# Side-chain swaps in a minibinder for an ArsR-type protein

The target is an HTH arsR-type domain-containing protein from Actinomycetes.

Target sequence: MRALQHPDVEDLSLPAVLSALADPVRLRIVAELARSGGIVCGQFDVPVSMSTLSHHLKVLREAGVLRVTPQGSYRTHELRIADMERRFPGVLDSITRAIAVA

Starting binder: SEIARKARAVRALKKDLKKVQKRYEKAEAEGTEESKEELAEAYKELVRIIERIAELYAQILNQ

The two are predicted to dock like this:
């Protein structure tokens, strides 16, 4: 099992979070996670290969936007909503609202 | 085209985002009472810019 590193909530960086979110595929991933409570890798509806998807998920995880929990041979992905709102109030909400309205 | 226009707008907003991020970082590092007002202003602008980028990307993907 690969090591799954998540930054502590106190170590989150706003520039790192914004950089992770300024991408069309990663924004779609965030939107899907906002609509559901947890998603396994194969359940994302994004127009990229699984290896490219894994890269995007890693970027979001390392920035602290999502948490990955191993469940057997699968990984469940969830937004770190409480942590993100605690550190960066309004950021996730503005993005998910903007995507839903579009 | 409309897609091309939106893509150009996103590129411009990403440049703006980087400029405001530098303002935010400078104010954060200063850590003075005077810099708190600039920190709050920079934060509001960062949220506005990332929201606008998200809107434009969503519009491009929906066309």
């Amino acid at each position: 099992m690969r090591a799954l590193q998540h930054p502590d909530v106190e170590d989150l960086s706003l520039p790192a979070v914004l950089s992770a979110l300024a991408d069309p595929v990663r924004l779609r991933i965030v939107a899907e996670l906002a609509r559901s409570g947890g998603i396994v890798c194969g359940q994302f509806d994004v127009p990229v290969s699984m290896s490219t998807l894994s890269h995007h998920l890693k970027v979001l995880r390392e920035a602290g936007v999502l948490r990955v929990t191993p469940q057997g041979s699968y990984r469940t992905h969830e937004l770190r909503i409480a942590d993100m709102e605690r550190r960066f109030p309004g950021v996730l909400d503005s993005i998910t609202r903007a995507i839903a309205v579009a | 085209s409309e897609i091309a226009r939106k893509a150009r707008a996103v590129r411009a907003l990403k440049k703006d985002l980087k400029k405001v991020q530098k303002r935010y970082e400078k104010a954060e590092a200063e850590g003075t009472e005077e810099s708190k007002e600039e920190l709050a202003e920079a934060y509001k602008e960062l949220v506005r810019i990332i929201e606008r980028i998200a809107e434009l990307y969503a519009q491009i993907l929906n066309q």

Every structure and every effect on binding described here comes from computation, not experiment.

## Step 1: I50L

Swapping I50 for leucine in the binder's second helix leaves predicted affinity about the same, so the starting sequence remains the working design. Isoleucine sits against a nonpolar patch of target residues L18, L21, A22 and I95. Leucine keeps only L21 and I95, and binder L46 loses target L14. Its equal nonpolar volume may make up for the different fit.

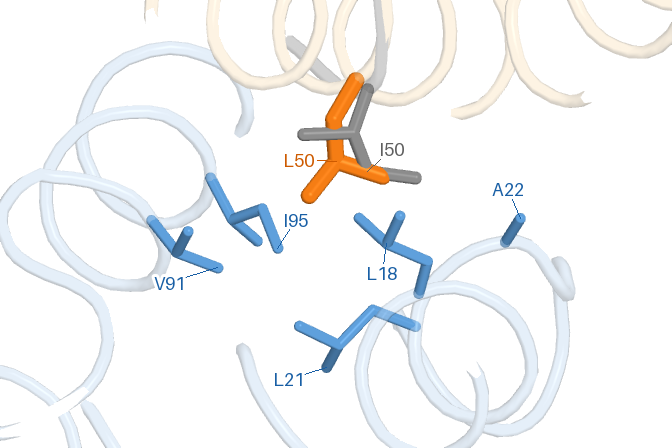
I50L, with the old side chain in gray, the new one in orange, and target L18, L21, A22, V91 and I95 in blue. Only one of the repeated predictions is pictured each time, with dashes for its possible hydrogen bonds; some don't hold up in repeat predictions, and the text doesn't count them.

## Step 2: E51K

E51K reverses a charge on helix 2 with little predicted effect, and is not kept. Glutamate lies against target S94 and forms a salt bridge with target R97, while lysine retains only S94. The contacts do not explain why the bridge can go without a cost in this design.

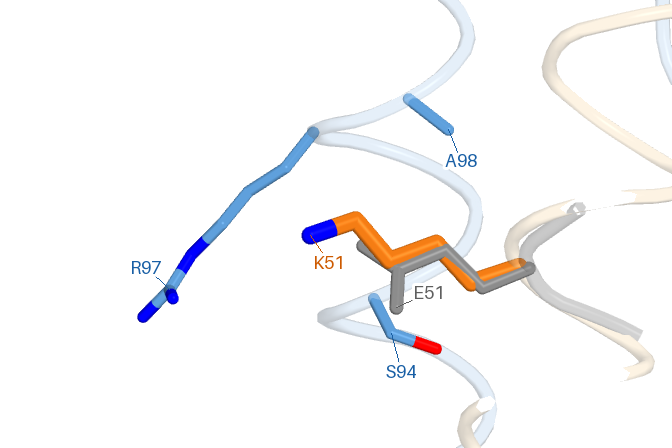
E51K beside target S94, R97 and A98.

## Step 3: I50V

With I50V the modelled interaction gets weaker, and isoleucine stays. Valine still reaches target L18 and I95 but gives up L21 and A22. Elsewhere, binder Y43 picks up target V91 and binder E51 gains a hydrogen bond to target S94, which is not enough to compensate. Since leucine is tolerated and valine is one carbon smaller, the patch probably needs a certain bulk to cover it.

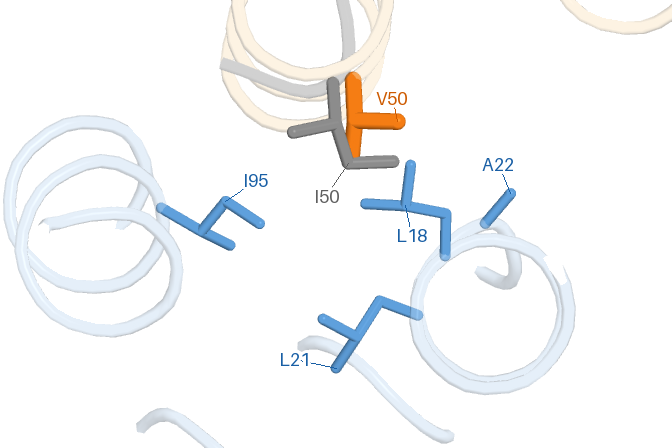
I50V facing target L18, L21, A22 and I95.

## Step 4: A58E

A58E, near the end of helix 2, brings neither a predicted gain nor a loss and is set aside. Alanine only grazes target I99 and A102. Glutamate rests on I99 and forms a salt bridge with target R28, while binder N62 loses its hydrogen bond to the target A102 backbone. The cost of drawing a charge out of water may offset the new pairing.

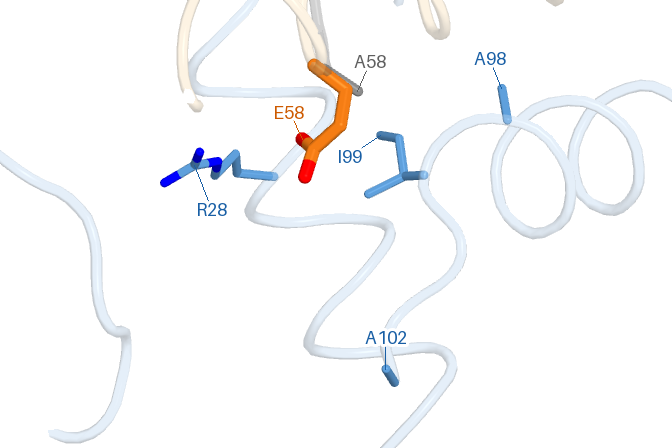
A58E among target R28, A98, I99 and A102.

## Step 5: L46I

Predicted affinity holds level with L46I on helix 2, and the working design keeps leucine. The old side chain touches target L14 and L18, whereas isoleucine touches only L18, and binder I50 loses its own contact with that residue. This nonpolar region seems to accept a modest change of shape.

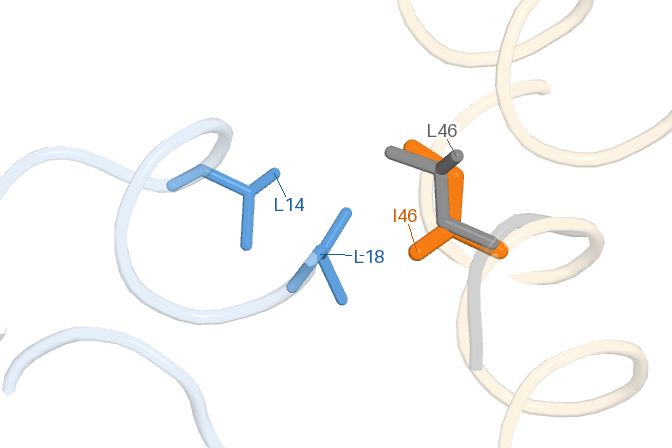
L46I next to target L14 and L18.

## Step 6: A58L

A58L is predicted to stabilize the complex and enters the working design. Where alanine hardly reaches the surface, leucine lies against target L27, A98, I99 and A102. Binder Y43, E51 and E55 also gain packing against target P89, R97 and V101, respectively. In exchange, binder L46 loses target L14, I50 loses target I95, and N62 loses its hydrogen bond to target A102.

The likely source of the gain is coverage of a nonpolar patch that alanine leaves open. Glutamate also reaches this patch without helping, so hydrophobic character appears to matter as well as length.

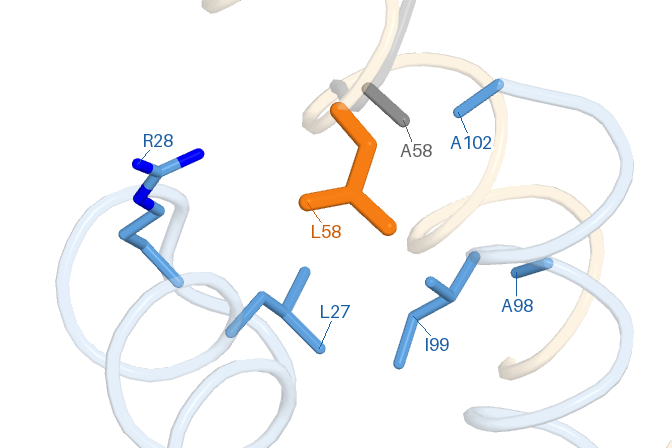
A58L with target L27, R28, A98, I99 and A102.

## Step 7: L61W

L61W, at the tip of helix 2, leaves the modelled interaction about as strong as before and is not adopted. Leucine contacts target P24, and tryptophan instead contacts target R28 and P47. The large ring apparently trades one peripheral site for another of similar value.

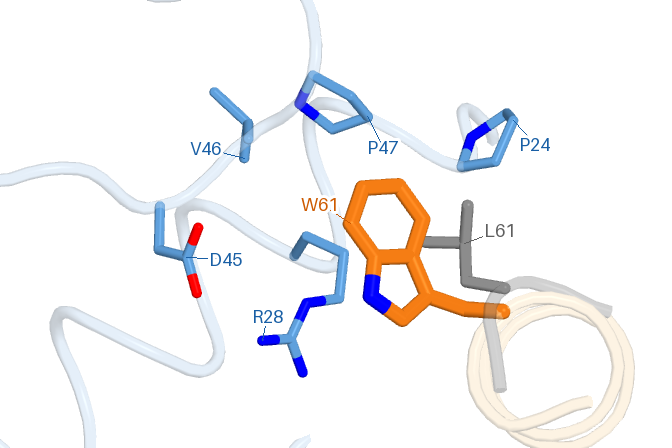
L61W near target P24, R28, D45, V46 and P47.

## Step 8: E51K

Made in the design carrying A58L, E51K gives a predicted loss and is dropped. Glutamate now packs against target R97 as well as pairing with its charge, and lysine loses both interactions, keeping only target S94. Binder E55 also loses target V101 and L58 loses target L27, despite new contacts at binder V47 and A54. The contrast with step 2 suggests that glutamate supports the packing that arrives with A58L.

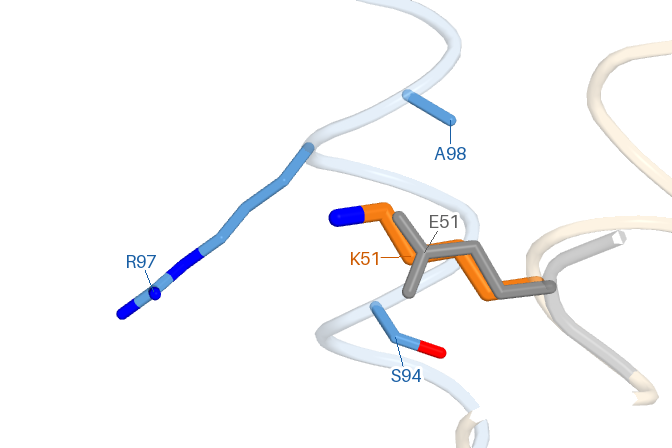
E51K alongside target S94, R97 and A98.

## Step 9: E51M

Predicted affinity is much lower with E51M, so glutamate remains. Like lysine, methionine keeps target S94 and loses R97, and the contacts of binder E55 with target V101 and binder L58 with target L27 again disappear. Methionine is uncharged, so repulsion from arginine cannot account for both losses. Removal of the acidic partner for R97 is the more plausible common cause.

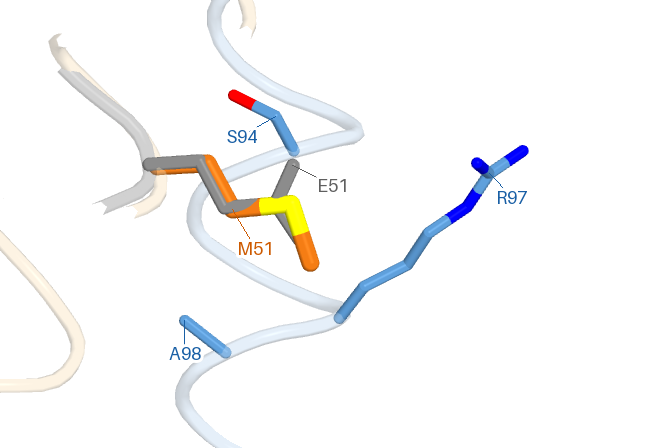
E51M opposite target S94, R97 and A98.

## Step 10: V47K

V47K on helix 2 makes no appreciable difference to predicted binding and is left out. Valine only skims target P89, G90, V91, S94 and R97, where a loop leads into a helix. Lysine reaches G90, while binder L58 loses target A98. Any benefit of the longer side chain may be cancelled by that loss or by its charged tip.

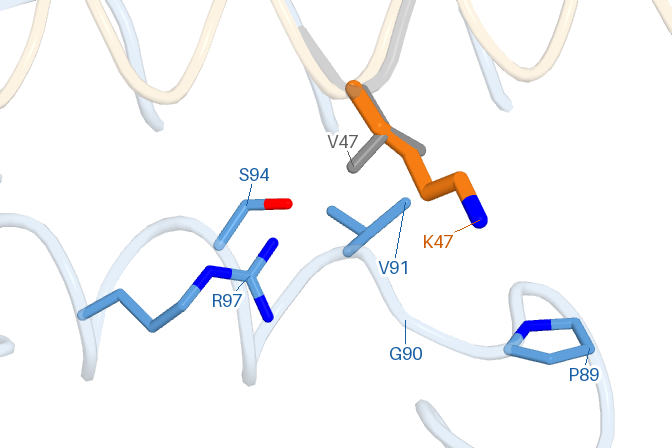
V47K by target P89, G90, V91, S94 and R97.

## Step 11: V47L

The modelled interaction gets stronger with V47L, which joins A58L in the working design. Leucine turns valine's glancing approach into packing against target G90 and V91, with no contact changes elsewhere. Glycine has no side chain, so a neighbor can come close to the backbone there. Leucine seems to have the reach to use that space and, unlike lysine, a branched nonpolar end that suits V91.

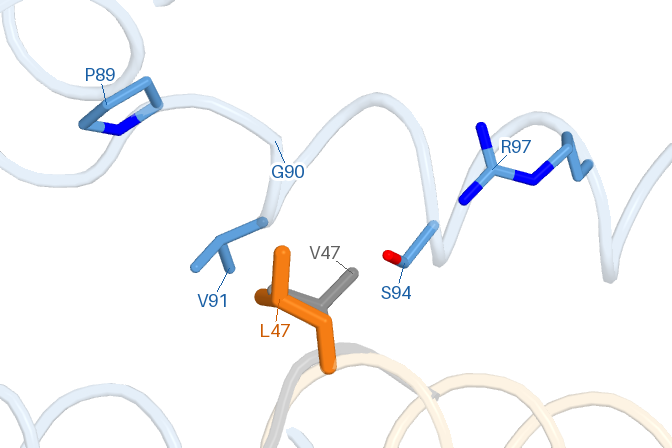
V47L with target P89, G90, V91, S94 and R97.

## Step 12: E51K

With A58L and V47L both present, E51K is predicted to destabilize the complex greatly and is rejected. This time lysine keeps the packing against target S94 and R97, so only the salt bridge disappears at this position. Farther away, binder Q21 moves from target L18 to P15. Touching R97 appears to be no substitute for pairing with its charge, though the contacts do not explain why the penalty exceeds that in step 8.

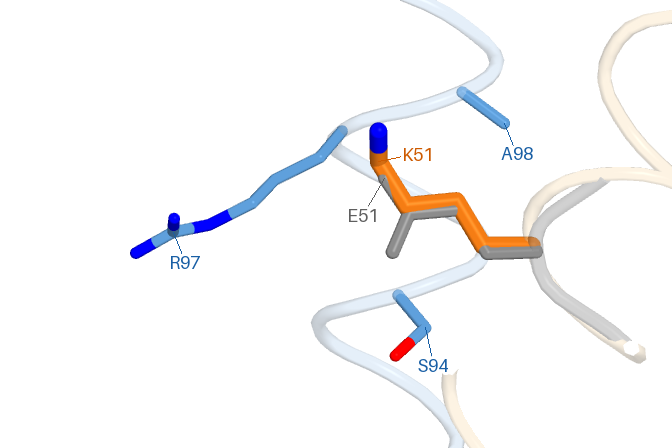
E51K and the target residues S94, R97 and A98.

## Step 13: Y57E

Y57E on helix 2 is roughly neutral for predicted affinity, and tyrosine is retained. The ring spans target A22, D23, P24 and L27, while glutamate keeps P24 and L27. Those remaining contacts may supply most of what this position offers, in which case an aromatic ring is optional.

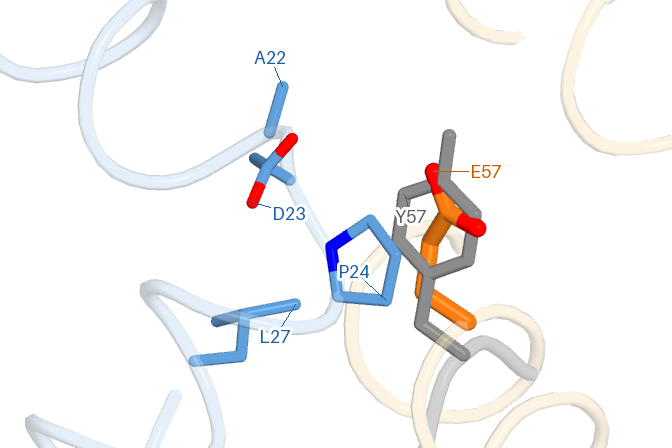
Y57E beside target A22, D23, P24 and L27.

## Step 14: L47Y

L47Y produces a large predicted loss, so leucine stays. Leucine fits against target G90 and V91, but the tyrosine variant cannot be placed reliably on the target, which leaves its contacts unknown. One possibility is that a rigid ring is too bulky for a space that accepts valine, lysine and leucine.

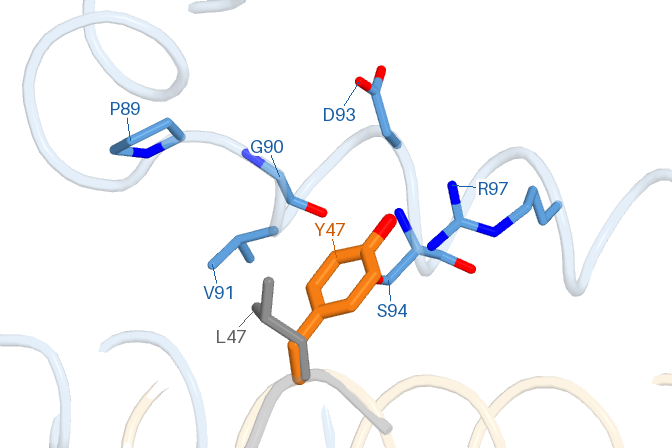
L47Y, with the variant overlaid on the earlier design's pose, near target P89, G90, V91, D93, S94 and R97.

## Step 15: Q21L

Q21L on helix 1 yields a predicted gain and is carried forward with A58L and V47L. Glutamine contacts target L18, and the new leucine contacts target P15 instead. That exchange alone does not explain the result. Both target residues are nonpolar, however, so leucine plausibly suits the surface better than an amide that needs hydrogen-bond partners.

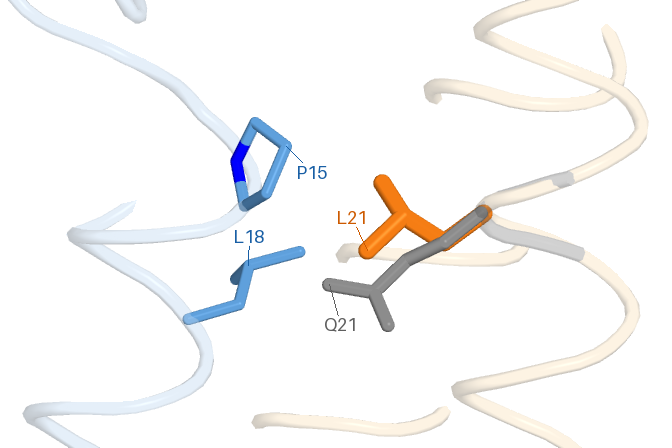
Q21L next to target P15 and L18.

## Step 16: Y24L

The modelled interaction gets far weaker with Y24L, a turn further along helix 1, and the swap is discarded. Tyrosine rests on target L14, which leucine scarcely reaches. Binder Y43 also loses target L14, binder L21 loses target P15, and binder K14 loses its hydrogen bond to the target A22 backbone. New contacts at binder I50 and L61 do not compensate. The spread of these losses suggests that tyrosine helps seat helix 1 on the target.

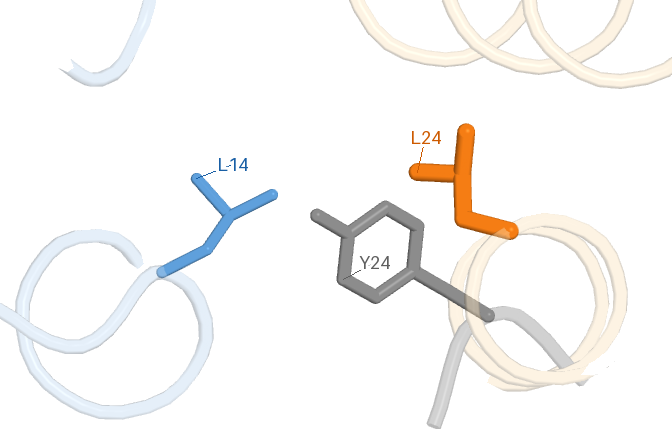
Y24L facing target L14.

## Step 17: Y57P

Predicted affinity is far lower with Y57P, and the working design is unchanged. Tyrosine's contacts with target A22, D23, P24 and L27 vanish, proline finds no consistent partner, and the binder shifts on the target. Some new packing appears, but binder K14 and Y43 lose their hydrogen bonds to the backbone of target A22 and F88, respectively. Because glutamate is tolerated here, the likely cause is distortion of helix 2 by proline, which cannot donate a backbone hydrogen bond.

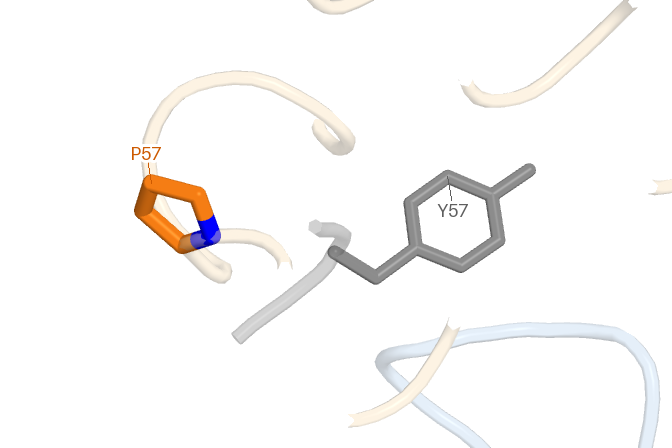
Y57P, with the old binder overlaid on the new pose and no target residue near enough to be drawn.

## Step 18: I50V

In the design carrying Q21L+V47L+A58L, I50V is predicted to destabilize the complex and is not taken up. Isoleucine contacts target L18, L21 and A22, whereas valine merely brushes target L18 and I95. Binder L17 loses target L18 as well. As in step 3, valine appears too short for this patch.

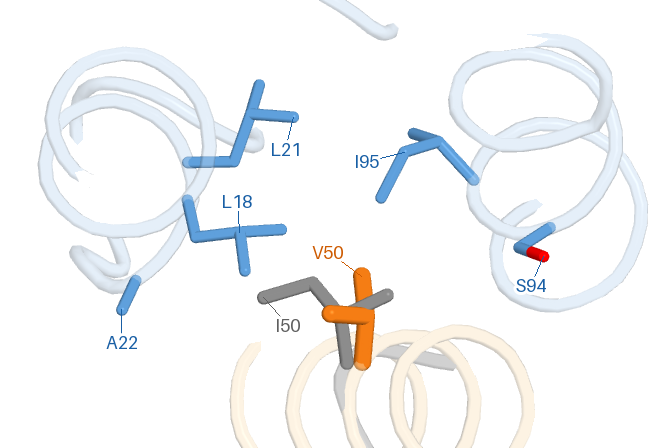
I50V among target L18, L21, A22, S94 and I95.

## The resulting design: Q21L+V47L+A58L

The best design combines Q21L+V47L+A58L. Its predicted affinity is much higher than that of the starting binder, and its interface is modelled with confidence.

Final binder: SEIARKARAVRALKKDLKKVLKRYEKAEAEGTEESKEELAEAYKELLRIIERIAELYLQILNQ

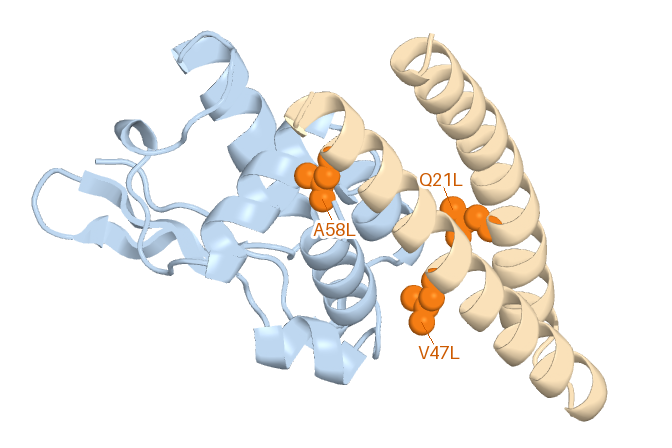
The whole final complex, with the target in pale blue, the binder in pale orange, and the side chains that differ from the start as orange spheres.

## What this target wants from a binder

The predictions favor medium-sized nonpolar side chains along the target's hydrophobic surface. Leucine suits binder position 21 against target P15, position 47 against target G90 and V91, and position 58 against target L27, I99 and A102. Binder position 50 needs the bulk of isoleucine or leucine at the patch around target L21.

They also favor tyrosine at binder position 24, against target L14, and glutamate at 51, paired with target R97, a preference that emerges once L58 is present. Binder K14 and Y43 supply hydrogen bonds to the target backbone, although no swap tests them directly. Binder positions 46, 57 and 61 accept isoleucine, glutamate and tryptophan, respectively, without a predicted gain.

The predictions argue against shortening binder position 50 to valine, replacing Y24 with leucine, enlarging position 47 to tyrosine, exchanging E51 for lysine or methionine once L58 is in place, and putting proline into helix 2 at position 57.